Substitutions in an antibody Fv against a VOC family protein

The target is a VOC family protein from a Planctomycetota bacterium.

Target sequence: MFSGFSHVMMWTSDFDRALKWYTEMLGCSVLFSAPPHYAALRLDSAGVNIALHPSETDGKDVGHGPMPYFKTDNIEETLKALEAKGVKVGKIQQEGPTKFASFWDSEGNALGVQQ

Starting design, an antibody Fv with VH and VL, each numbered sequentially along its own chain: VH: QVQLVQSGAEVKKPGSSVKVSCKASGGTSNVYIISWVRQAPGQGLEWMGGIVPNYGMLNYAQKFQGRVTITADESTSTAYMELSSLRSEDTAVYYCARRDLATSIEEISKGQYDYIWGQGTTVTVSS VL: QSALTQPASVSASPGQSITISCTGTSSDIRKNGFISWYQQHPGKAPKLLIFDDNKRPSGVSHRFSGSKSGNTASLTISGLQAEDEADYYCSSDLGILKTVFGTGTKVTVL

Predicted structure:
Amino acid sequence: MFSGFSHVMMWTSDFDRALKWYTEMLGCSVLFSAPPHYAALRLDSAGVNIALHPSETDGKDVGHGPMPYFKTDNIEETLKALEAKGVKVGKIQQEGPTKFASFWDSEGNALGVQQ
Amino acid sequence: QVQLVQSGAEVKKPGSSVKVSCKASGGTSNVYIISWVRQAPGQGLEWMGGIVPNYGMLNYAQKFQGRVTITADESTSTAYMELSSLRSEDTAVYYCARRDLATSIEEISKGQYDYIWGQGTTVTVSS
Amino acid sequence: QSALTQPASVSASPGQSITISCTGTSSDIRKNGFISWYQQHPGKAPKLLIFDDNKRPSGVSHRFSGSKSGNTASLTISGLQAEDEADYYCSSDLGILKTVFGTGTKVTVL
């Protein structure tokens, strides 16, 4: 059936802004890019590939895609570091032993972090 | 500097197939697009399809879907375009074009050239 | 079968300026997309003149300039010279592996 995971696709309204956010704020490296149509990115620390693709619906699909969750050893420190860079972060929520929170990219796509 | 050298002219019968090669030399990026574009006598340029070999990305123009096959051999730096079920209207010059893709923020900031073109391959389909 | 619309021909005398239009739908010529222009002399492969709407590759004369507004891109050739007699094509990338070309314009230097 499936042979592996390829990537998570994130829709963009402003391709150049999103590319800067993922490389500068999230720390992705560029595998390859054909601006303004596509970027293949890698976040080595999380072992994931992220693709940036411009909206095909005039922005209506932005924020309505999948919400990737990343692990952290210290959610409070992680959110503080993101907020210091100017990233929009949500409040920490807790369900049993699990702490989690949302944060948003430059386009308004939601991402998650979990301890 | 990338240079693209294509295979020589071909004369084919209707119903047969043709396979055109495009060999690159001097490229510096390992991530690139090879596109195939044709031009019938007295006509404009027509995009047929393209490939990003290192990532197995491939797309064909709808008009050629089912008749065109684009492949690449990274070990010889050669791309191929095969067109089957040839008709007289397939008589044209067939071009390959290469565009290196950016693989760093620095390369993205420079902007991107459009394609470097091969010399063209004349394919004549006649009975 | 999409193609960008160009005038079939344009002519002018040496030293004059000409402008070649390239028109498509909003899906073929996008605000955040890029237009390229190519020059093609008889029997030769196309040569890139303009990329990213208005940028010139190294070695291309400043007499060539490009612009884009709405669903129309334009190539301007100023100071027309005999060697500018050729066919000219615009192109639009609609994705990483999808390109549409214009219908082509024959430029005649009178």

All structures and outcomes here are computed by a structure prediction model, not measured, and real binding may differ.

1. Problem: The starting design is the current lead. Would ordering VL I96L, in CDR-L3, give me a better binder than I have now?
Solution: Yes, a better binder is predicted, and VL Leu96 joins the current lead. VL Ile96 rests against target Phe32, Ala34 and Tyr38; VL Leu96 is modelled touching only target Tyr38. The two side chains are equally greasy and nearly equal in size, so the hydrophobic character of the spot is kept. The shorter list of contacts doesn't explain the gain.

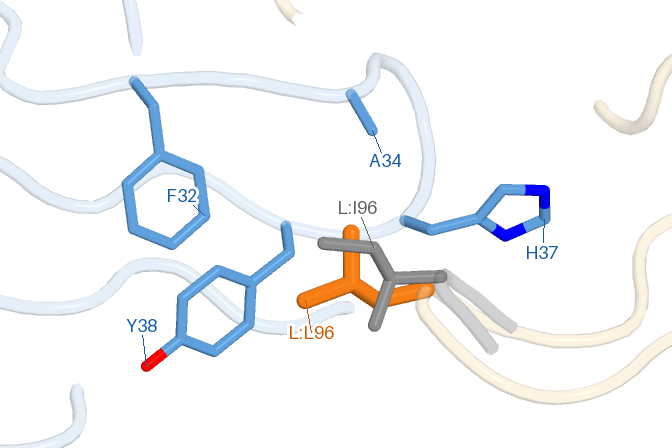
VL I96L with target Phe32, Ala34, His37 and Tyr38; the old side chain is gray, the new one orange and the target's residues blue. Each close-up shows one of several predicted models, with close polar atoms joined by dashes; some don't hold up in repeat predictions, and the text doesn't count them.

2. Problem: Describe how the VH V31K/L101I variant, changed in CDR-H1 and CDR-H3, binds the target compared with the current lead.
Solution: It is predicted to bind far more weakly, so the current lead stays. In the lead, VH Val31 touches target Phe32, and VH Leu101 touches target Phe32 and Ala34. In the variant neither new side chain is placed with confidence, so its contacts can't be read. A likely problem is the positive charge of VH Lys31, set where a small greasy residue had met an aromatic ring. With two substitutions made together, the share of each remains open.

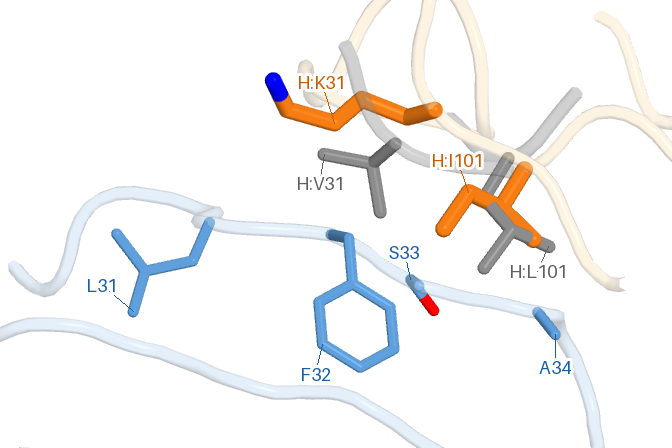
VH V31K and L101I with target Leu31, Phe32, Ser33 and Ala34.

3. Problem: Would you keep the VH I108N variant, changed in CDR-H3, or drop it?
Solution: Either way; predicted binding hardly shifts, and the current lead keeps VH Ile108. That isoleucine lies against target Leu19, Val30 and Ser33. VH Asn108 gives up this greasy contact and forms a hydrogen bond to target Ser33 instead, while nearby VH Ile105 picks up target Leu19. The polar bond and the neighbor's new contact may together offset what is lost.

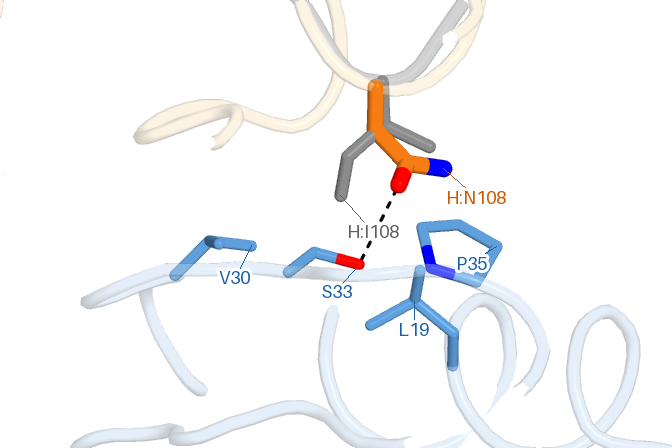
VH I108N with target Leu19, Val30, Ser33 and Pro35.

4. Problem: Would ordering VL F34L/K55R, changed in CDR-L1 and CDR-L2, give me a better binder than I have now?
Solution: Yes, a better binder is predicted, and both substitutions enter the current lead. VL Phe34 touches target Pro36; VL Leu34 touches target Pro36 and also His37. The backbone of VL Asn32 gains a hydrogen bond to target His37. At VL 55, neither lysine nor arginine holds a steady contact with the target, and the positive charge is unchanged. The visible gains lie around VL 34, where the smaller greasy side chain may fit better, but the pair is never split, so neither substitution can claim the credit.

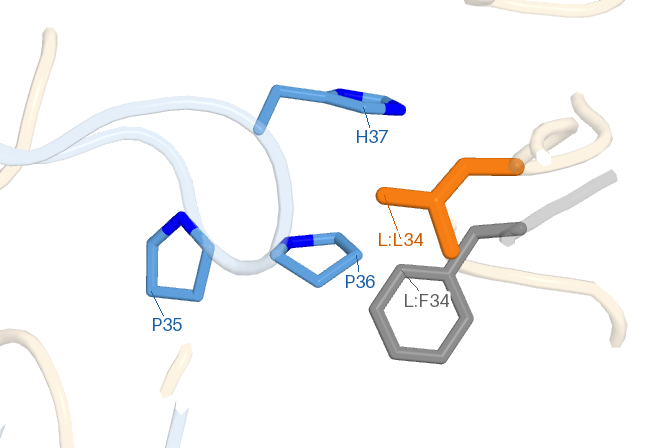
VL F34L with target Pro35, Pro36 and His37.

5. Problem: Describe how the VH Y113F variant, changed in CDR-H3, binds the target compared with the current lead.
Solution: It is expected to bind about as the current lead does, and the lead keeps VH Tyr113. The substitution removes only the tyrosine's hydroxyl group and leaves the aromatic ring. Neither VH Tyr113 nor VH Phe113 holds a steady contact with the target, which fits the lack of change: a hydroxyl with no partner on the target has little to lose.

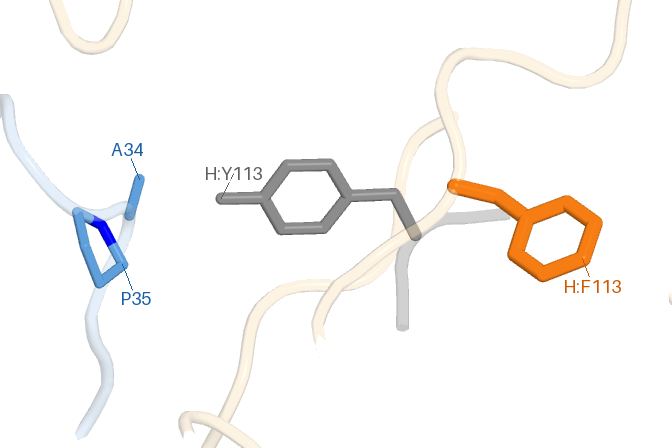
VH Y113F with target Ala34 and Pro35.

6. Problem: Would you keep the VH I105Y variant, changed in CDR-H3, or drop it?
Solution: Either way; predicted binding is about the same, and VH Ile105 stays in the current lead. The isoleucine sits against target Thr23 and Val30. The larger, aromatic VH Tyr105 touches target Leu19 and Thr23 but no longer Val30, and elsewhere VH Thr103 loses its contact with target Phe32. The bulkier side chain seems to trade contacts rather than add them.

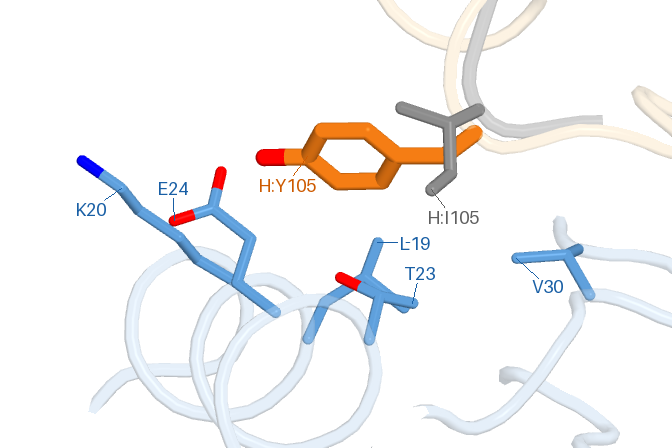
VH I105Y with target Leu19, Lys20, Thr23, Glu24 and Val30.

7. Problem: Would ordering VH Y113M, in CDR-H3, give me a better binder than I have now?
Solution: No, a roughly equivalent binder is predicted, and VH Tyr113 stays in the current lead. This time the aromatic ring goes altogether, replaced by a flexible, greasy methionine. Like the tyrosine, VH Met113 makes no steady contact with the target. As with Y113F, the likely reason is that this side chain does little at the interface, whether aromatic or not.

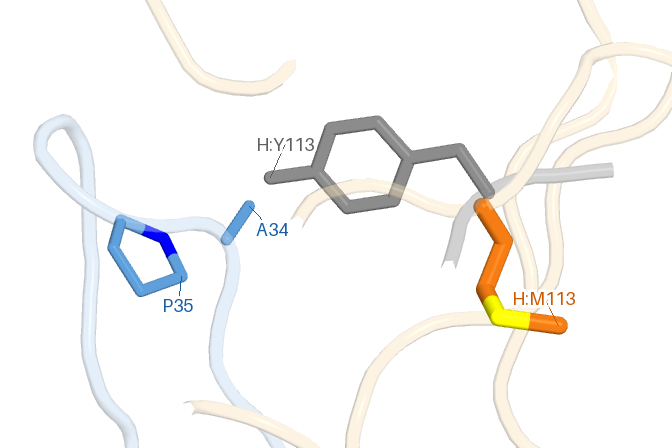
VH Y113M with target Ala34 and Pro35.

8. Problem: Describe how the VH I105M/VL D93S variant, changed in CDR-H3 and CDR-L3, binds the target compared with the current lead.
Solution: It is predicted to bind more tightly, and both substitutions enter the current lead. VH Ile105 touches target Thr23 and Val30; VH Met105 touches both and target Leu19 as well. At VL 93 the hydrogen bond to target His37 comes from the backbone, and it survives the change from aspartate to serine. Two contacts with His37 are lost, the backbone bond of VL Asn32 and the touch of VL Leu34. Methionine's longer greasy side chain may help by spanning all three residues, but the removal of a negative charge at VL 93 isn't tested apart from it.

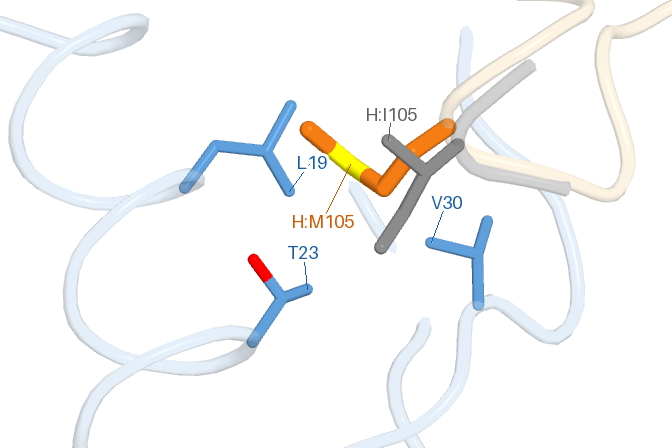
VH I105M with target Leu19, Thr23 and Val30.

9. Problem: Would you keep the VL N32R variant, changed in CDR-L1, or drop it?
Solution: Either way; predicted binding stays about the same, and VL Asn32 remains in the current lead. The asparagine makes only marginal contact with target His37, and the much larger, positively charged VL Arg32 does no more. On the other chain, VH Met57 loses its contact with target Phe32. The new charge finds no partner on the target, which may be why it brings no benefit.

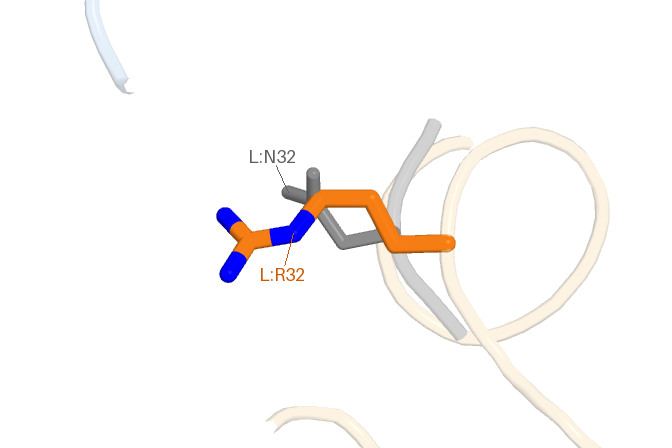
VL N32R, with no target residue close enough to be drawn.

10. Problem: Would ordering VL S93T, in CDR-L3, give me a better binder than I have now?
Solution: No, an equivalent binder, or nearly so, is predicted, and VL Ser93 stays in the current lead. The backbone hydrogen bond to target His37 is present with either residue. VL Thr93 adds a side-chain contact with His37, the backbone of VL Asn32 bonds to His37 again, and VL Leu34 touches it once more. Serine and threonine are both small and polar, which fits a similar result, though the contacts alone would suggest a gain.

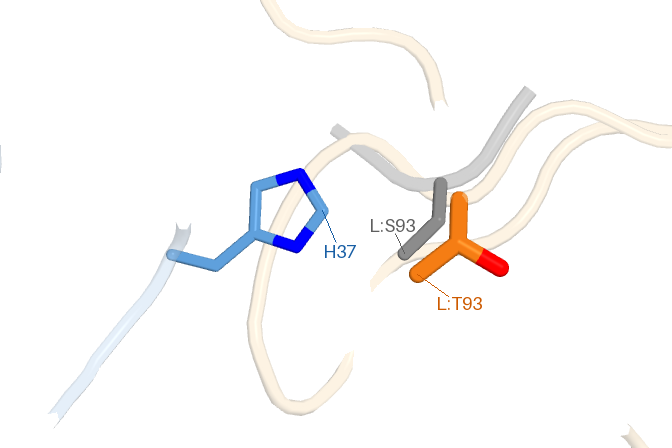
VL S93T with target His37.

11. Problem: Describe how the VH L101I/VL L96P variant, changed in CDR-H3 and CDR-L3, binds the target compared with the current lead.
Solution: It is predicted to bind far more weakly, and the current lead stays as it is. VH Ile101 still touches target Phe32, as VH Leu101 does. VL Leu96 lies against target Phe32 and Tyr38, whereas VL Pro96 meets Ala34 and Tyr38. The variant even gains a backbone hydrogen bond from VL Asn32 to target His37 and a contact between VL Leu34 and that histidine. These contacts don't account for so large a drop, and the two substitutions can't be told apart.

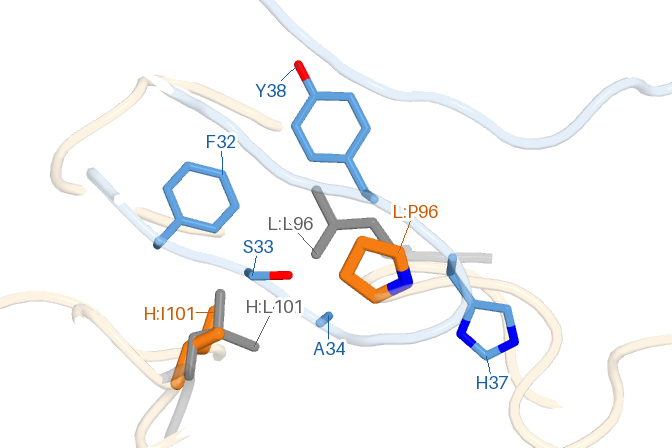
VH L101I and VL L96P with target Phe32, Ser33, Ala34, His37 and Tyr38.

12. Problem: Would you keep the VH S104T/VL L96S variant, changed in CDR-H3 and CDR-L3, or drop it?
Solution: Drop it; predicted binding suffers badly, and the current lead is unchanged. VL Leu96 touches target Phe32 and Tyr38, but VL Ser96 has no steady contact with the target. VH Thr104 grazes target Val30 just as VH Ser104 does, and VH Tyr55 gains a contact with target Leu31. The likelier cause is VL 96, where a small polar residue replaces a greasy one beside two aromatic rings, though S104T isn't tested alone.

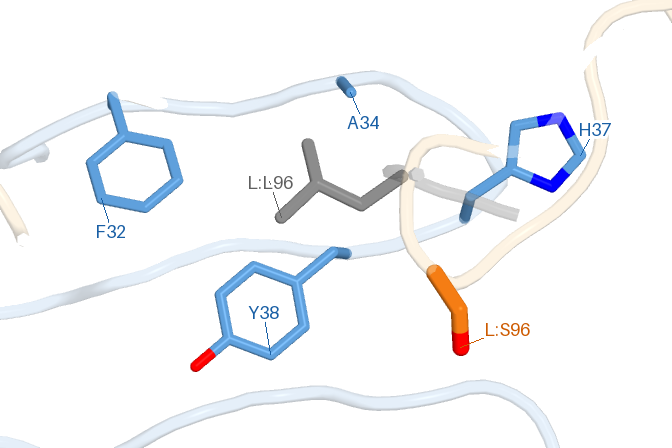
VL L96S with target Phe32, Ala34, His37 and Tyr38.

13. Problem: Would ordering VH Y55L/VL N32D, changed in CDR-H2 and CDR-L1, give me a better binder than I have now?
Solution: No, a worse binder is predicted, and the current lead stays. VH Leu55 still touches target Phe32, as VH Tyr55 does, but without an aromatic ring. VL Asp32 brings a negative charge and has only a marginal contact, now with target Pro36 instead of His37. Nearby, VH Met57 loses target Phe32 and Tyr38, and VL Leu96 loses Phe32. The loss of greasy contact around Phe32 may explain the result, but which substitution causes it is unresolved.

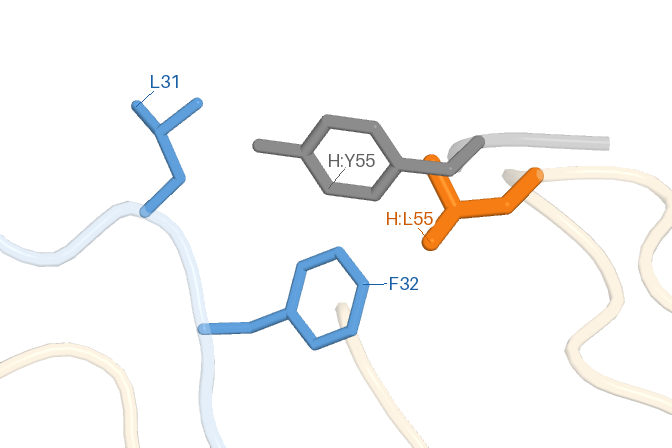
VH Y55L with target Leu31 and Phe32.

14. Problem: Describe how the VL L34M variant, changed in CDR-L1, binds the target compared with the current lead.
Solution: It is predicted to bind far more weakly, and the current lead keeps VL Leu34. The leucine touches target Pro36; VL Met34 touches Pro36 and His37. Other contacts appear too: the side chain of VH Arg99 forms a hydrogen bond to the backbone of target Pro35, VH Tyr113 meets Pro35, and VL Asn32 reaches target Pro54. Nothing in these contacts explains the drop. As a single substitution it does show that, in the model, one greasy side chain can't simply stand in for another here.

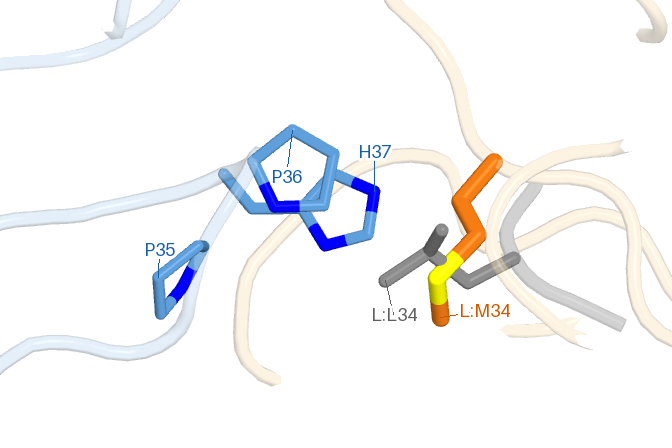
VL L34M with target Pro35, Pro36 and His37.

15. Problem: Would you keep the VH A102S/VL L96V variant, changed in CDR-H3 and CDR-L3, or drop it?
Solution: Drop it; predicted binding suffers, and the current lead stays. At VH 102, the hydrogen bond between the binder's backbone and that of target Ser33 is kept with serine. VL Val96 still touches target Tyr38 but loses the contact VL Leu96 makes with Phe32, and VH Met57 loses Tyr38. Valine is greasy but smaller than leucine, so it may fill the space less well. The part played by A102S remains unknown.

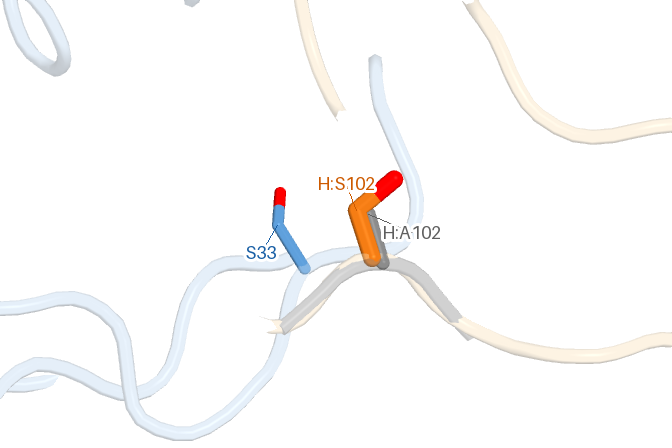
VH A102S with target Ser33.

16. Problem: Would ordering VH V31F/I108R, changed in CDR-H1 and CDR-H3, give me a better binder than I have now?
Solution: No, a worse binder is predicted, and the current lead stands. VH Phe31 touches target Leu31 and Phe32, where VH Val31 touches only Phe32. VH Arg108 forms a salt bridge with target Asp16 and keeps Leu19, but gives up Ile108's contacts with Val30, Ser33 and Pro35. VH Tyr55 gains a hydrogen bond to target Tyr38 and touches both Tyr38 and Ala40, while VH Met57 and VH Thr103 lose Phe32. The salt bridge may not repay the lost greasy contact, though the two substitutions aren't separated.

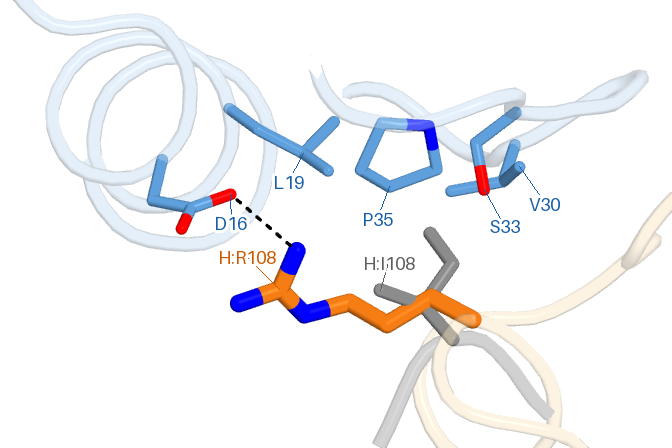
VH I108R with target Asp16, Leu19, Val30, Ser33 and Pro35.

The best design overall is the one reached with VH I105M/VL D93S. It differs from the start by VH I105M and VL F34L, K55R, D93S and I96L, and is predicted to bind far better than the start.

Final design: VH: QVQLVQSGAEVKKPGSSVKVSCKASGGTSNVYIISWVRQAPGQGLEWMGGIVPNYGMLNYAQKFQGRVTITADESTSTAYMELSSLRSEDTAVYYCARRDLATSMEEISKGQYDYIWGQGTTVTVSS VL: QSALTQPASVSASPGQSITISCTGTSSDIRKNGLISWYQQHPGKAPKLLIFDDNRRPSGVSHRFSGSKSGNTASLTISGLQAEDEADYYCSSSLGLLKTVFGTGTKVTVL

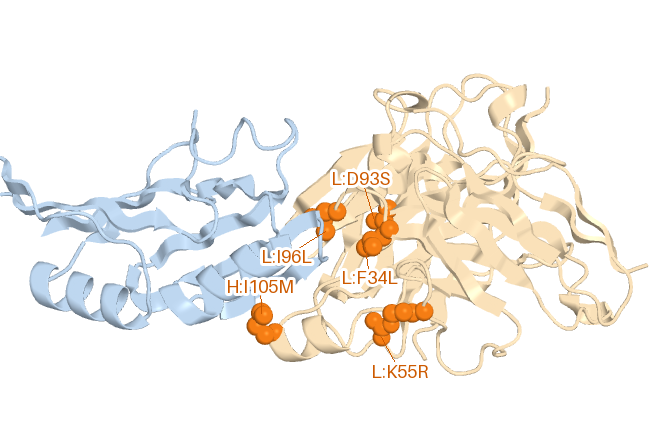
The whole final complex, target pale blue and binder pale orange, with the side chains that differ from the start as orange spheres.

What this target wants from a binder

The predictions favor a greasy surface centered on target Phe32, which VH Val31, Tyr55, Met57, Leu101 and Thr103 and VL Leu96 all touch. VL 96 favors leucine: isoleucine is predicted to be weaker, and the variants with valine, serine or proline all fall behind, though each carries a second substitution. VH 31 and 101 are best left as valine and leucine, a cautious lesson since their variants were only tried in pairs.

Around target Leu19, Thr23 and Val30, a long, flexible, greasy side chain at VH 105 looks suitable. Methionine is in the best design, although its gain is shared with VL D93S, and tyrosine does no better than isoleucine. VH 108 accepts isoleucine or asparagine about equally; arginine there appears only in a weaker pair.

Near target Pro36 and His37, VL 34 favors leucine, and methionine is predicted to be much poorer. VL 93 needs its backbone bond to His37, which aspartate, serine and threonine all allow. The backbone bond from VH 102 to target Ser33 is likewise worth keeping. VH 113 tolerates change, as does VL 32 when asparagine becomes arginine.

What to avoid, on these predictions, is a small polar residue at VL 96 and, more tentatively, a charge facing Phe32. Nor is a longer list of contacts proof of a better design, as VL L34M shows.